A lone tryptophan, set in a helix beside a glutamate and a tyrosine, marked the binding site on the target, a DUF2171 domain-containing protein from Gammaproteobacteria. The binder was an antibody Fv. All structures and binding outcomes described here came from computation, and none was measured.

Target sequence: MNYIDGQTAMVGDEVLIDGRHKGIVVACIDSGQYTAQYPQSEWAYLVEGTLIDTDFGGLIHYKNSANESIALVKRGVNL

Starting design: VH: QVQLVQSGAEVKKPGASVKVSCKAFGYTSKPADDHWVRQAPGQGLEWVGWIYPTSGPTNYAQKFQGRVTMTRDTSISTAYMELSRLRSDDTAVYYCARYYITPDGLQIWGQGTMVTVSS VL: DIQMTQSPSSVSASVGDRVTIACRASESVWYGFNWYQQRPGKAPQLLIYAAESLKSGVPSRFSGSGSGTDFTLTINSLQPEDFATYYCQQHSNHTYTFGGGTKLEIK

Here is the predicted structure of the unmutated complex.
């Protein structure tokens, strides 16, 4: 849920995962932020965490307890 | 440990439909997409499509649009692939594969189901 | 759709050899790229994910490299169990496309 710098994840954010891999946040389950492509009706069952569309694995679900280093690169302007 | 067990071999005539099942056994709490991949005799692997973990959206390879339907019955932990208007070049082994949406990229594959389409 | 061109289609090699297999995507797939091994009569098995990451339990003689459009699988010091067919796969845009395969045969 929070990035390595303590900022809260938001839909549309561009992130860097483990200092290497790019991703776009497409849903924030904890805060109830979803997109048309990733709607609440399909994804809220995960209860917690963040969906990130990654450059290495496609869609990945990161739990709030995930050990991966996720850093904000750029806020998305289109929530 | 999760295992995927597929339905048995099918023989079909051109123009018919086939529905292959893929049942998950064992503990699974992780989210996963269910994929279908086929392989004609002596040929390479061909991705057919996937379905989201619940009963949500599907994405099919362009070649199969309009002929394939993927469904999931979570109450019995079973995924289905139905292919209609069969032709002889649909003869293949059809695999289901569960791609977990976790950082470690875990995948579990079924044993395959042979579908033979002959006149 | 993204097309994957895999080469060579077959290769003959001896135990102890080094083999390199190449795969090219028709457009950038970034790191959305896997390698699979398939033995005759068996389902494919994931070897490498994220272009370069070895799946747990895969021997270190396997390595992957590349990003974007050009990818390679290298097998150092071939073992008898490595003679199989290898497939690349892209998955960067929610579609999944396999390469045509490379059959690795014992010389």
């Amino acid at each position: 849920m929070n990035y390595i710098d303590g900022q809260t994840a938001m839909v549309g954010d561009e992130v860097l995962i483990d200092g290497r891999h790019k991703g776009i946040v497409v849903a924030c389950i904890d805060s109830g932020q979803y997109t048309a492509q990733y709607p609440q009706s399909e994804w809220a069952y995960l209860v917690e965490g963040t969906l990130i569309d990654t450059d290495f694995g496609g869609l990945i679900h990161y739990k709030n307890s995930a050990n991966e280093s996720i850093a904000l690169v750029k806020r998305g302007v289109n929530l | 440990q999760v295992q995927l067990v597929q339905s048995g071999a099918e023989v079909k005539k051109p123009g018919a439909s086939v529905k292959v099942s893929c049942k998950a056994f064992g503990y699974t709490s992780k989210p996963a997409d269910d994929h279908w991949v086929r392989q004609a005799p002596g040929q390479g692997l061909e991705w057919v499509g996937w379905i989201y973990p619940t009963s949500g959206p599907t994405n099919y390879a362009q070649k199969f649009q309009g002929r394939v339907t993927m469904t999931r019955d979570t109450s019995i932990s079973t995924a289905y692939m139905e292919l209609s208007r069969l032709r002889s070049d649909d003869t293949a082994v059809y695999y289901c594969a569960r791609y977990y949406i976790t950082p470690d990229g875990l995948q579990i594959w079924g044993q395959g189901t042979m579908v033979t389409v002959s006149s | 759709d993204i097309q994957m061109t895999q080469s060579p289609s077959s290769v003959s090699a001896s135990v102890g050899d080094r083999v390199t297999i190449a795969c090219r995507a028709s457009e950038s797939v970034w790191y959305g790229f896997n390698w699979y091994q398939q033995r005759p009569g068996k389902a494919p098995q994931l070897l490498i994910y994220a272009a370069e990451s070895l799946k747990s339990g895969v021997p270190s003689r396997f390595s992957g490299s590349g990003s974007g459009t050009d990818f390679t699988l290298t097998i150092n010091s071939l073992q008898p169990e490595d003679f199989a067919t290898y497939y690349c796969q892209q998955h960067s845009n929610h579609t999944y496309t396999f390469g045509g395969g490379t059959k690795l045969e014992i010389k």

Numbering ran sequentially along each chain, with HC and LC marking the binder's heavy and light chains. At the start, HC CDR2 lay against target E42, W43 and Y45, while HC CDR3 ran along the target strand from L59 to Y62. The LC covered the target loop from D55 to G57 and reached target R20.

Carrying P to V at HC position 103 and Y to I at LC position 31, the first candidate was predicted to interact far more weakly than the start. HC P103 had rested on target I60, Y62 and E68. LC Y31 had contacted target H21, D55 and F56, with a main-chain hydrogen bond to D55. No reliable pose emerged, and the loss could not be assigned to either mutation. The start remained the working design.

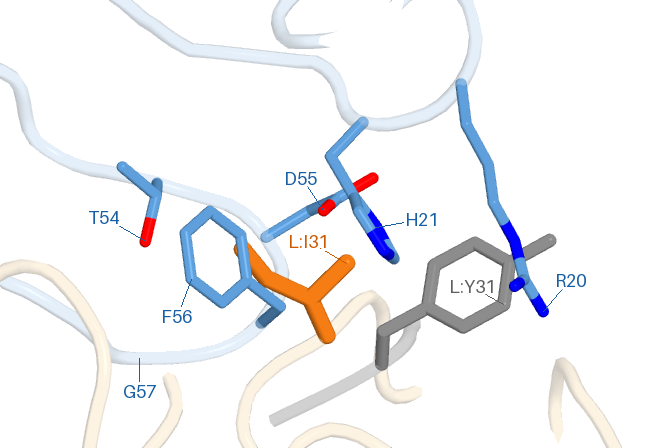
Y to I at LC 31 is overlaid on the earlier pose, old side chain gray and new orange, with target R20, H21 and T54 to G57 in blue. Each close-up shows one of several predicted models, with close polar atoms joined by dashes; a bond that most other predictions lack is treated as absent in the text.

With I to L at HC position 101 in place, the binder far outperformed the working design in the predictions. Both isomers lay against target W43 and L59 and paired backbone to backbone with target H61, while HC P103 gained a contact with target F56. Leucine branches one carbon farther from the main chain, which may have let the loop settle better on this hydrophobic patch. The mutation was kept.

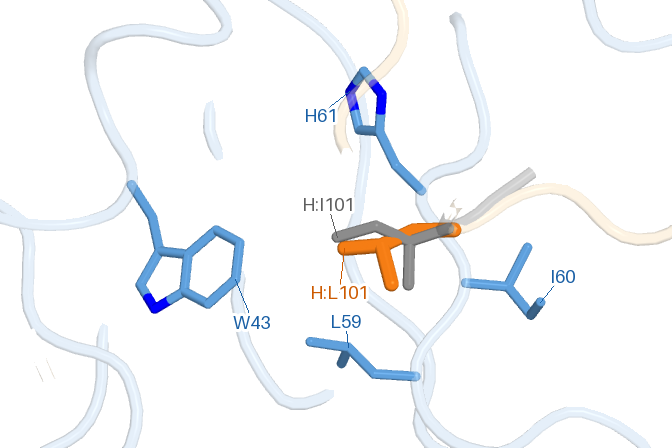
I to L at HC 101 is shown with target W43, L59, I60 and H61.

As for P to K at HC position 103, the binder ended up with far worse predicted binding. The proline had nestled among target F56, I60, Y62 and E68, whereas the lysine candidate could not be placed with confidence. A compact ring that restrains the backbone probably suited this largely nonpolar surface better than a flexible, charged chain, even with a glutamate nearby.

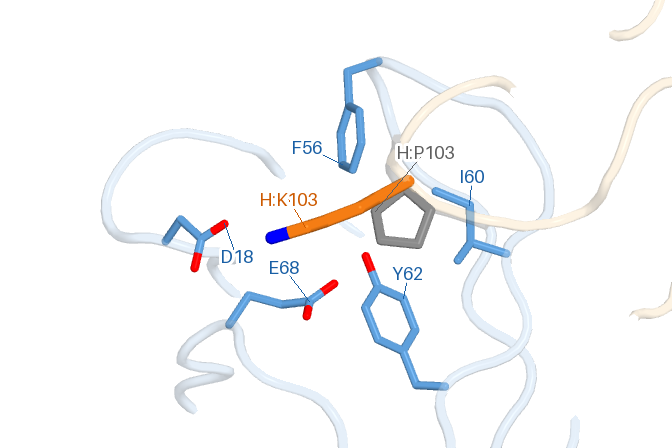
P to K at HC 103 is shown with target D18, F56, I60, Y62 and E68.

Carrying P to R at HC position 57, the modelled complex appeared about as stable as the working design. A glancing contact with target E42 became a salt bridge, HC S55 met the same glutamate, and HC Y52 gained a hydrogen bond to target Y45. However, HC T54 lost its hydrogen bond to target E42, and HC P53 and P103 left target W43 and F56, respectively. Gains and losses seemingly cancelled, and the proline stayed.

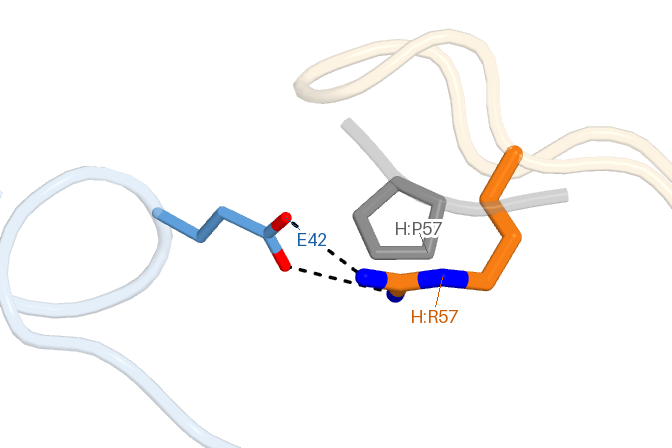
P to R at HC 57 is shown with target E42.

Carrying P to N at HC position 31, the binder formed a far weaker computed interaction than the working design. The proline had leaned on target L46 and H61, and its replacement left no dependable pose. A polar amide was presumably a poor substitute against leucine, and CDR1 may also have lost some rigidity.

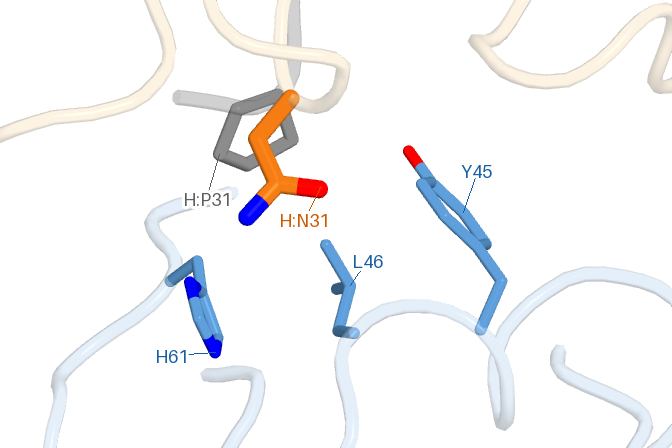
P to N at HC 31 is overlaid on the earlier pose beside target Y45, L46 and H61.

With P to Y at HC position 103 and E to D at LC position 52 in place, the binder was predicted to fall far short of the working design. HC P103 had occupied the patch around target F56 and I60, and LC E52 had formed a salt bridge with target R20. The new binding geometry was uncertain. Tyrosine's bulk was a plausible cause, though the shorter acid could have contributed.

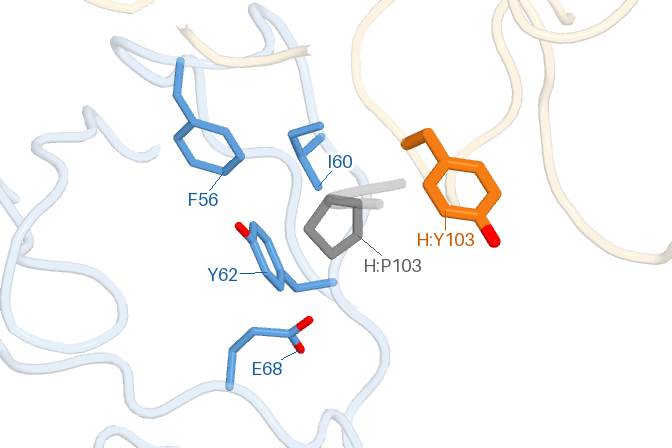
P to Y at HC 103 is overlaid on the earlier pose beside target F56, I60, Y62 and E68.

As for T to H at HC position 54, the binder ended up binding better in the model. Threonine had hydrogen-bonded to target E42 and touched both E42 and Y45, while histidine kept only the Y45 contact. Its flat ring may have fitted the tyrosine well, but the contacts alone did not explain the gain. This candidate became the working design.

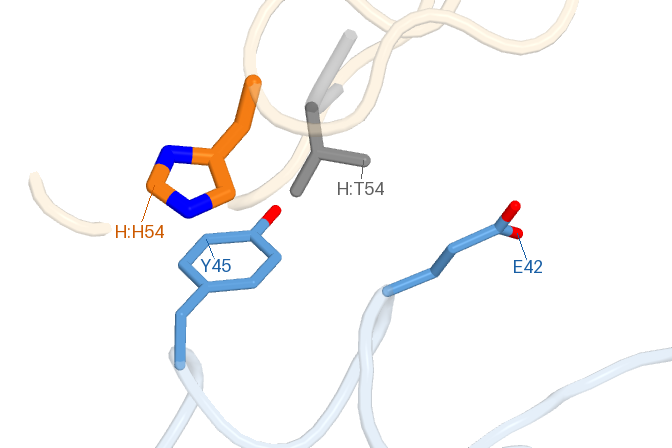
T to H at HC 54 is shown with target E42 and Y45.

Carrying V to I at LC position 29, the predicted complex appeared less stable than the working design. Valine had only grazed target D55, and isoleucine made no lasting contact, yet the pose shifted. HC P31 lost target L46 and H61, and HC L101 lost target L59. New contacts with target E14, Q37 and Y62 apparently did not compensate. The extra carbon may have acted indirectly, by altering how the LC loop sat.

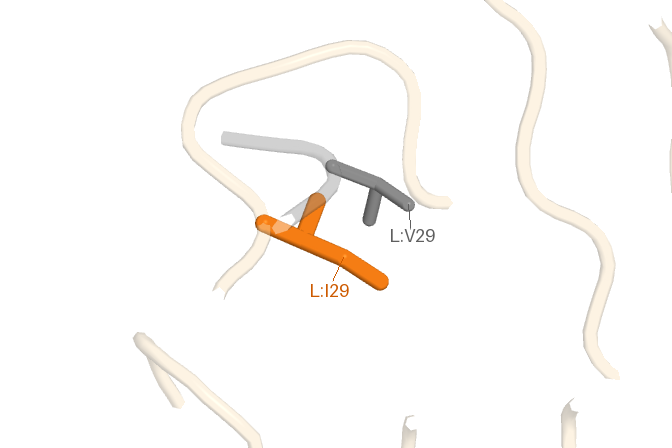
V to I at LC 29 is shown with the old binder overlaid on the new pose and no target residue close enough to draw.

Carrying S to F at HC position 29 and Y to S at LC position 31, the binder was expected to interact far more weakly than the working design. HC S29 had merely brushed target K63, whereas LC Y31 had spanned target H21, D55 and F56. No trustworthy pose remained. Removal of the LC aromatic ring was a likely cause, although neither mutation was tested alone.

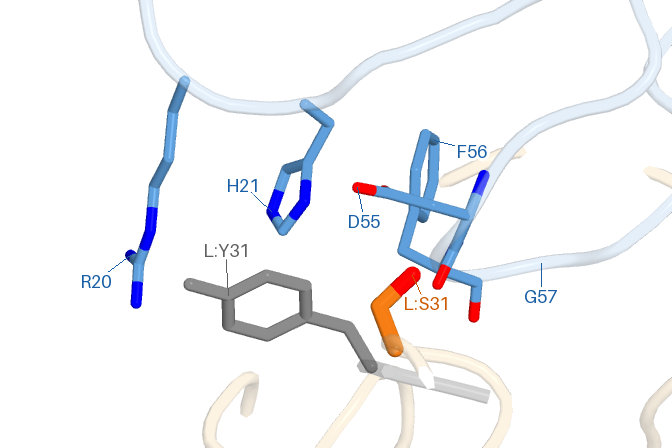
Y to S at LC 31 is overlaid on the earlier pose beside target R20, H21, D55, F56 and G57.

With S to T at HC position 29 and E to R at LC position 52 in place, the binder underperformed the working design in the calculations. Threonine skimmed target K63 just as serine had. At LC 52, however, the salt bridge to target R20 vanished and nothing steady replaced it. Setting one positive charge near another probably accounted for the decline.

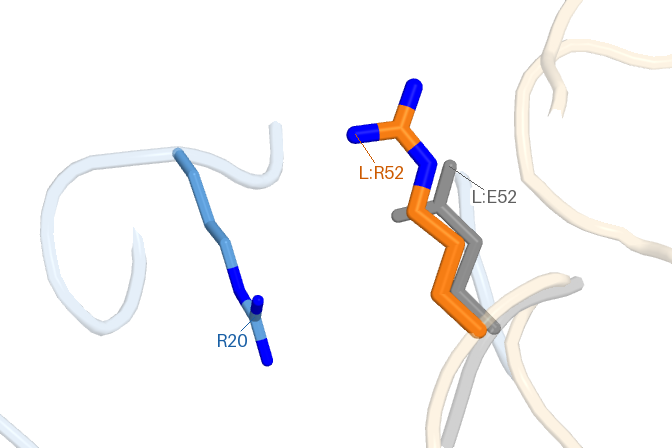
E to R at LC 52 is shown with target R20.

As for P to F at HC position 57, predicted binding ended up worse. Proline had lain against target E42, while phenylalanine found no stable partner, perhaps because a large nonpolar ring offered little to a carboxylate. Contacts formed elsewhere with target E42, Y45 and Y62, but HC P103 parted from target F56 and LC H94 lost its hydrogen bond to target D53.

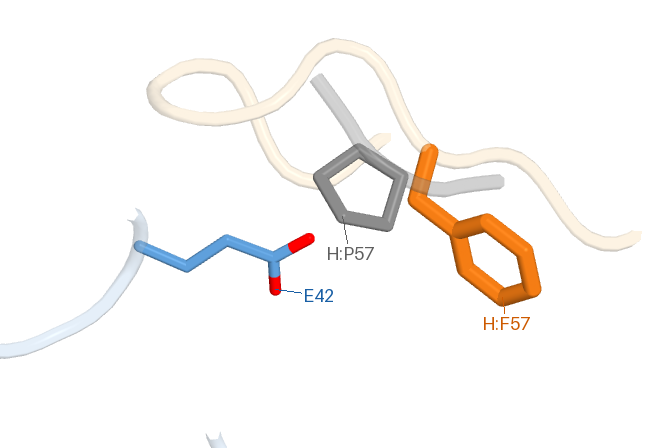
P to F at HC 57 is shown with target E42.

Carrying H to N at HC position 54, the computed complex appeared about as stable as the working design. Asparagine preserved the contact with target Y45, settled against target E42 and hydrogen-bonded to the target backbone at S41 and E42. Such bonds compete with water, which may explain why they brought no net advantage. Histidine was retained.

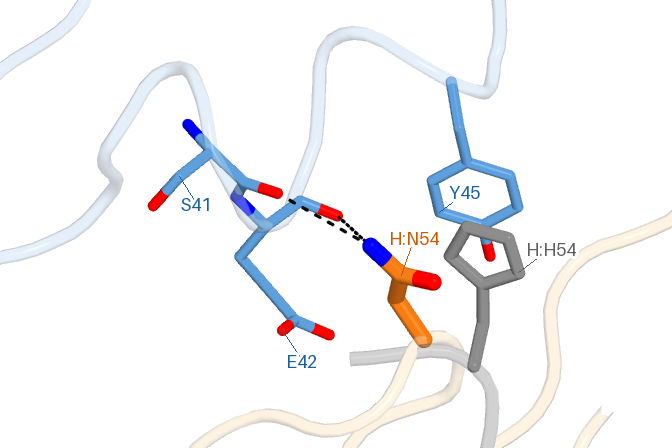
H to N at HC 54 is shown with target S41, E42 and Y45.

Carrying P to N at HC position 103 and H to F at LC position 94, the binder formed a far weaker predicted interaction than the working design. The proline had contacted target F56, I60 and E68, and the histidine had made a hydrogen bond to target D53 that a phenyl ring could not supply. The model found no convincing arrangement. Either mutation could have mattered, though the result echoed the other replacements of HC P103.

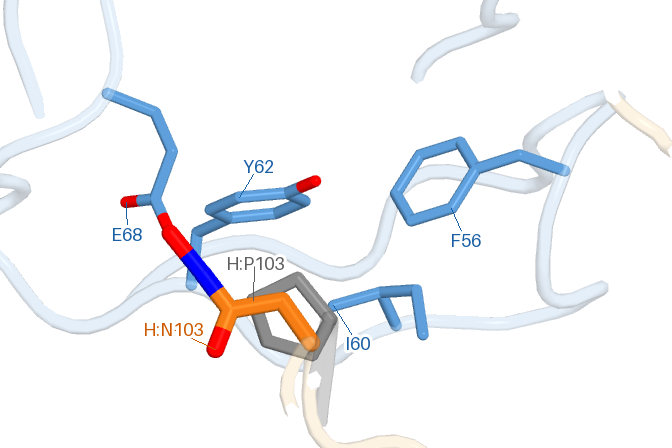
P to N at HC 103 is shown with target F56, I60, Y62 and E68.

With S to R at HC position 55 and S to R at LC position 92 in place, the binder was predicted to outperform the working design. At HC 55, a faint contact with target E42 became a hydrogen bond from the binder's backbone. LC 92 had no persistent target contact before or after. Nearby, HC P53 gained contact with target Y45, and LC H94 with target G58. Added positive charge may have suited the acidic target, but neither arginine formed a salt bridge with it, and their effects could not be separated. Both were carried forward.

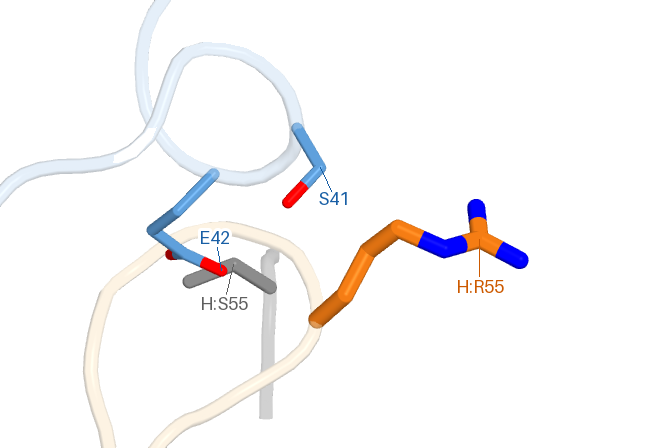
S to R at HC 55 is shown with target S41 and E42.

As for L to F at HC position 101 with E to D at LC position 52, the binder ended up with worse modelled binding. Phenylalanine kept leucine's contacts and added target I60, and aspartate preserved the salt bridge to target R20. Yet HC P53 lost target W43 and Y45, and HC H54 lost a backbone hydrogen bond to target E42. The larger ring may have nudged CDR2 on the helix, although the shorter acid could not be excluded as a cause. Neither mutation was kept.

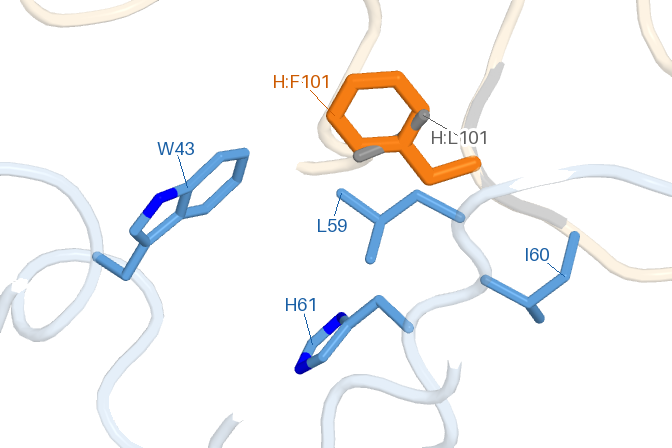
L to F at HC 101 is shown with target W43, L59, I60 and H61.

The best design overall combined I to L at HC position 101, T to H at HC position 54, and S to R at both HC position 55 and LC position 92. It was predicted to bind far better than the start, and its interface was modelled with confidence.

Final design: VH: QVQLVQSGAEVKKPGASVKVSCKAFGYTSKPADDHWVRQAPGQGLEWVGWIYPHRGPTNYAQKFQGRVTMTRDTSISTAYMELSRLRSDDTAVYYCARYYLTPDGLQIWGQGTMVTVSS VL: DIQMTQSPSSVSASVGDRVTIACRASESVWYGFNWYQQRPGKAPQLLIYAAESLKSGVPSRFSGSGSGTDFTLTINSLQPEDFATYYCQQHRNHTYTFGGGTKLEIK

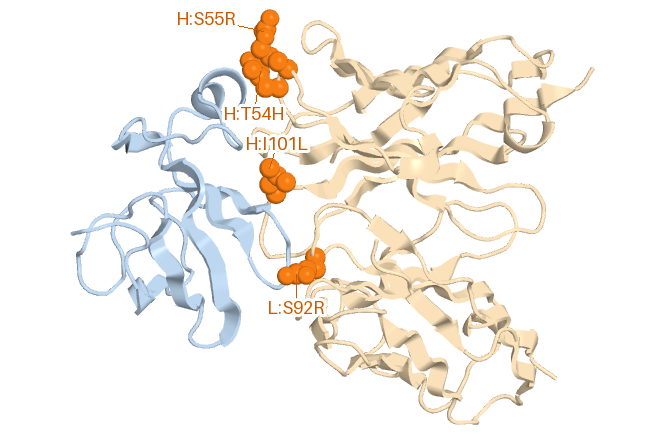
The whole final complex is shown with the target pale blue, the binder pale orange and the side chains that differ from the start as orange spheres.

The predictions favored closely fitted nonpolar side chains at the center: leucine at HC 101 against target W43 and L59, proline at HC 103 against target F56 and I60, and proline at HC 31 against target L46 and H61. On the evidence of paired mutations only, they also favored tyrosine at LC 31 over target H21, D55 and F56, an acid at LC 52 facing target R20, a hydrogen-bonding side chain at LC 94 for target D53, and arginines at HC 55 and LC 92. There was more latitude beside target E42 and Y45, where histidine or asparagine served at HC 54, and proline or arginine at HC 57. The predictions argued against replacing the prolines at HC 31 and 103, removing the ring at LC 31, reversing the charge at LC 52, enlarging LC V29, and placing phenylalanine at HC 57 or, less certainly, at HC 101.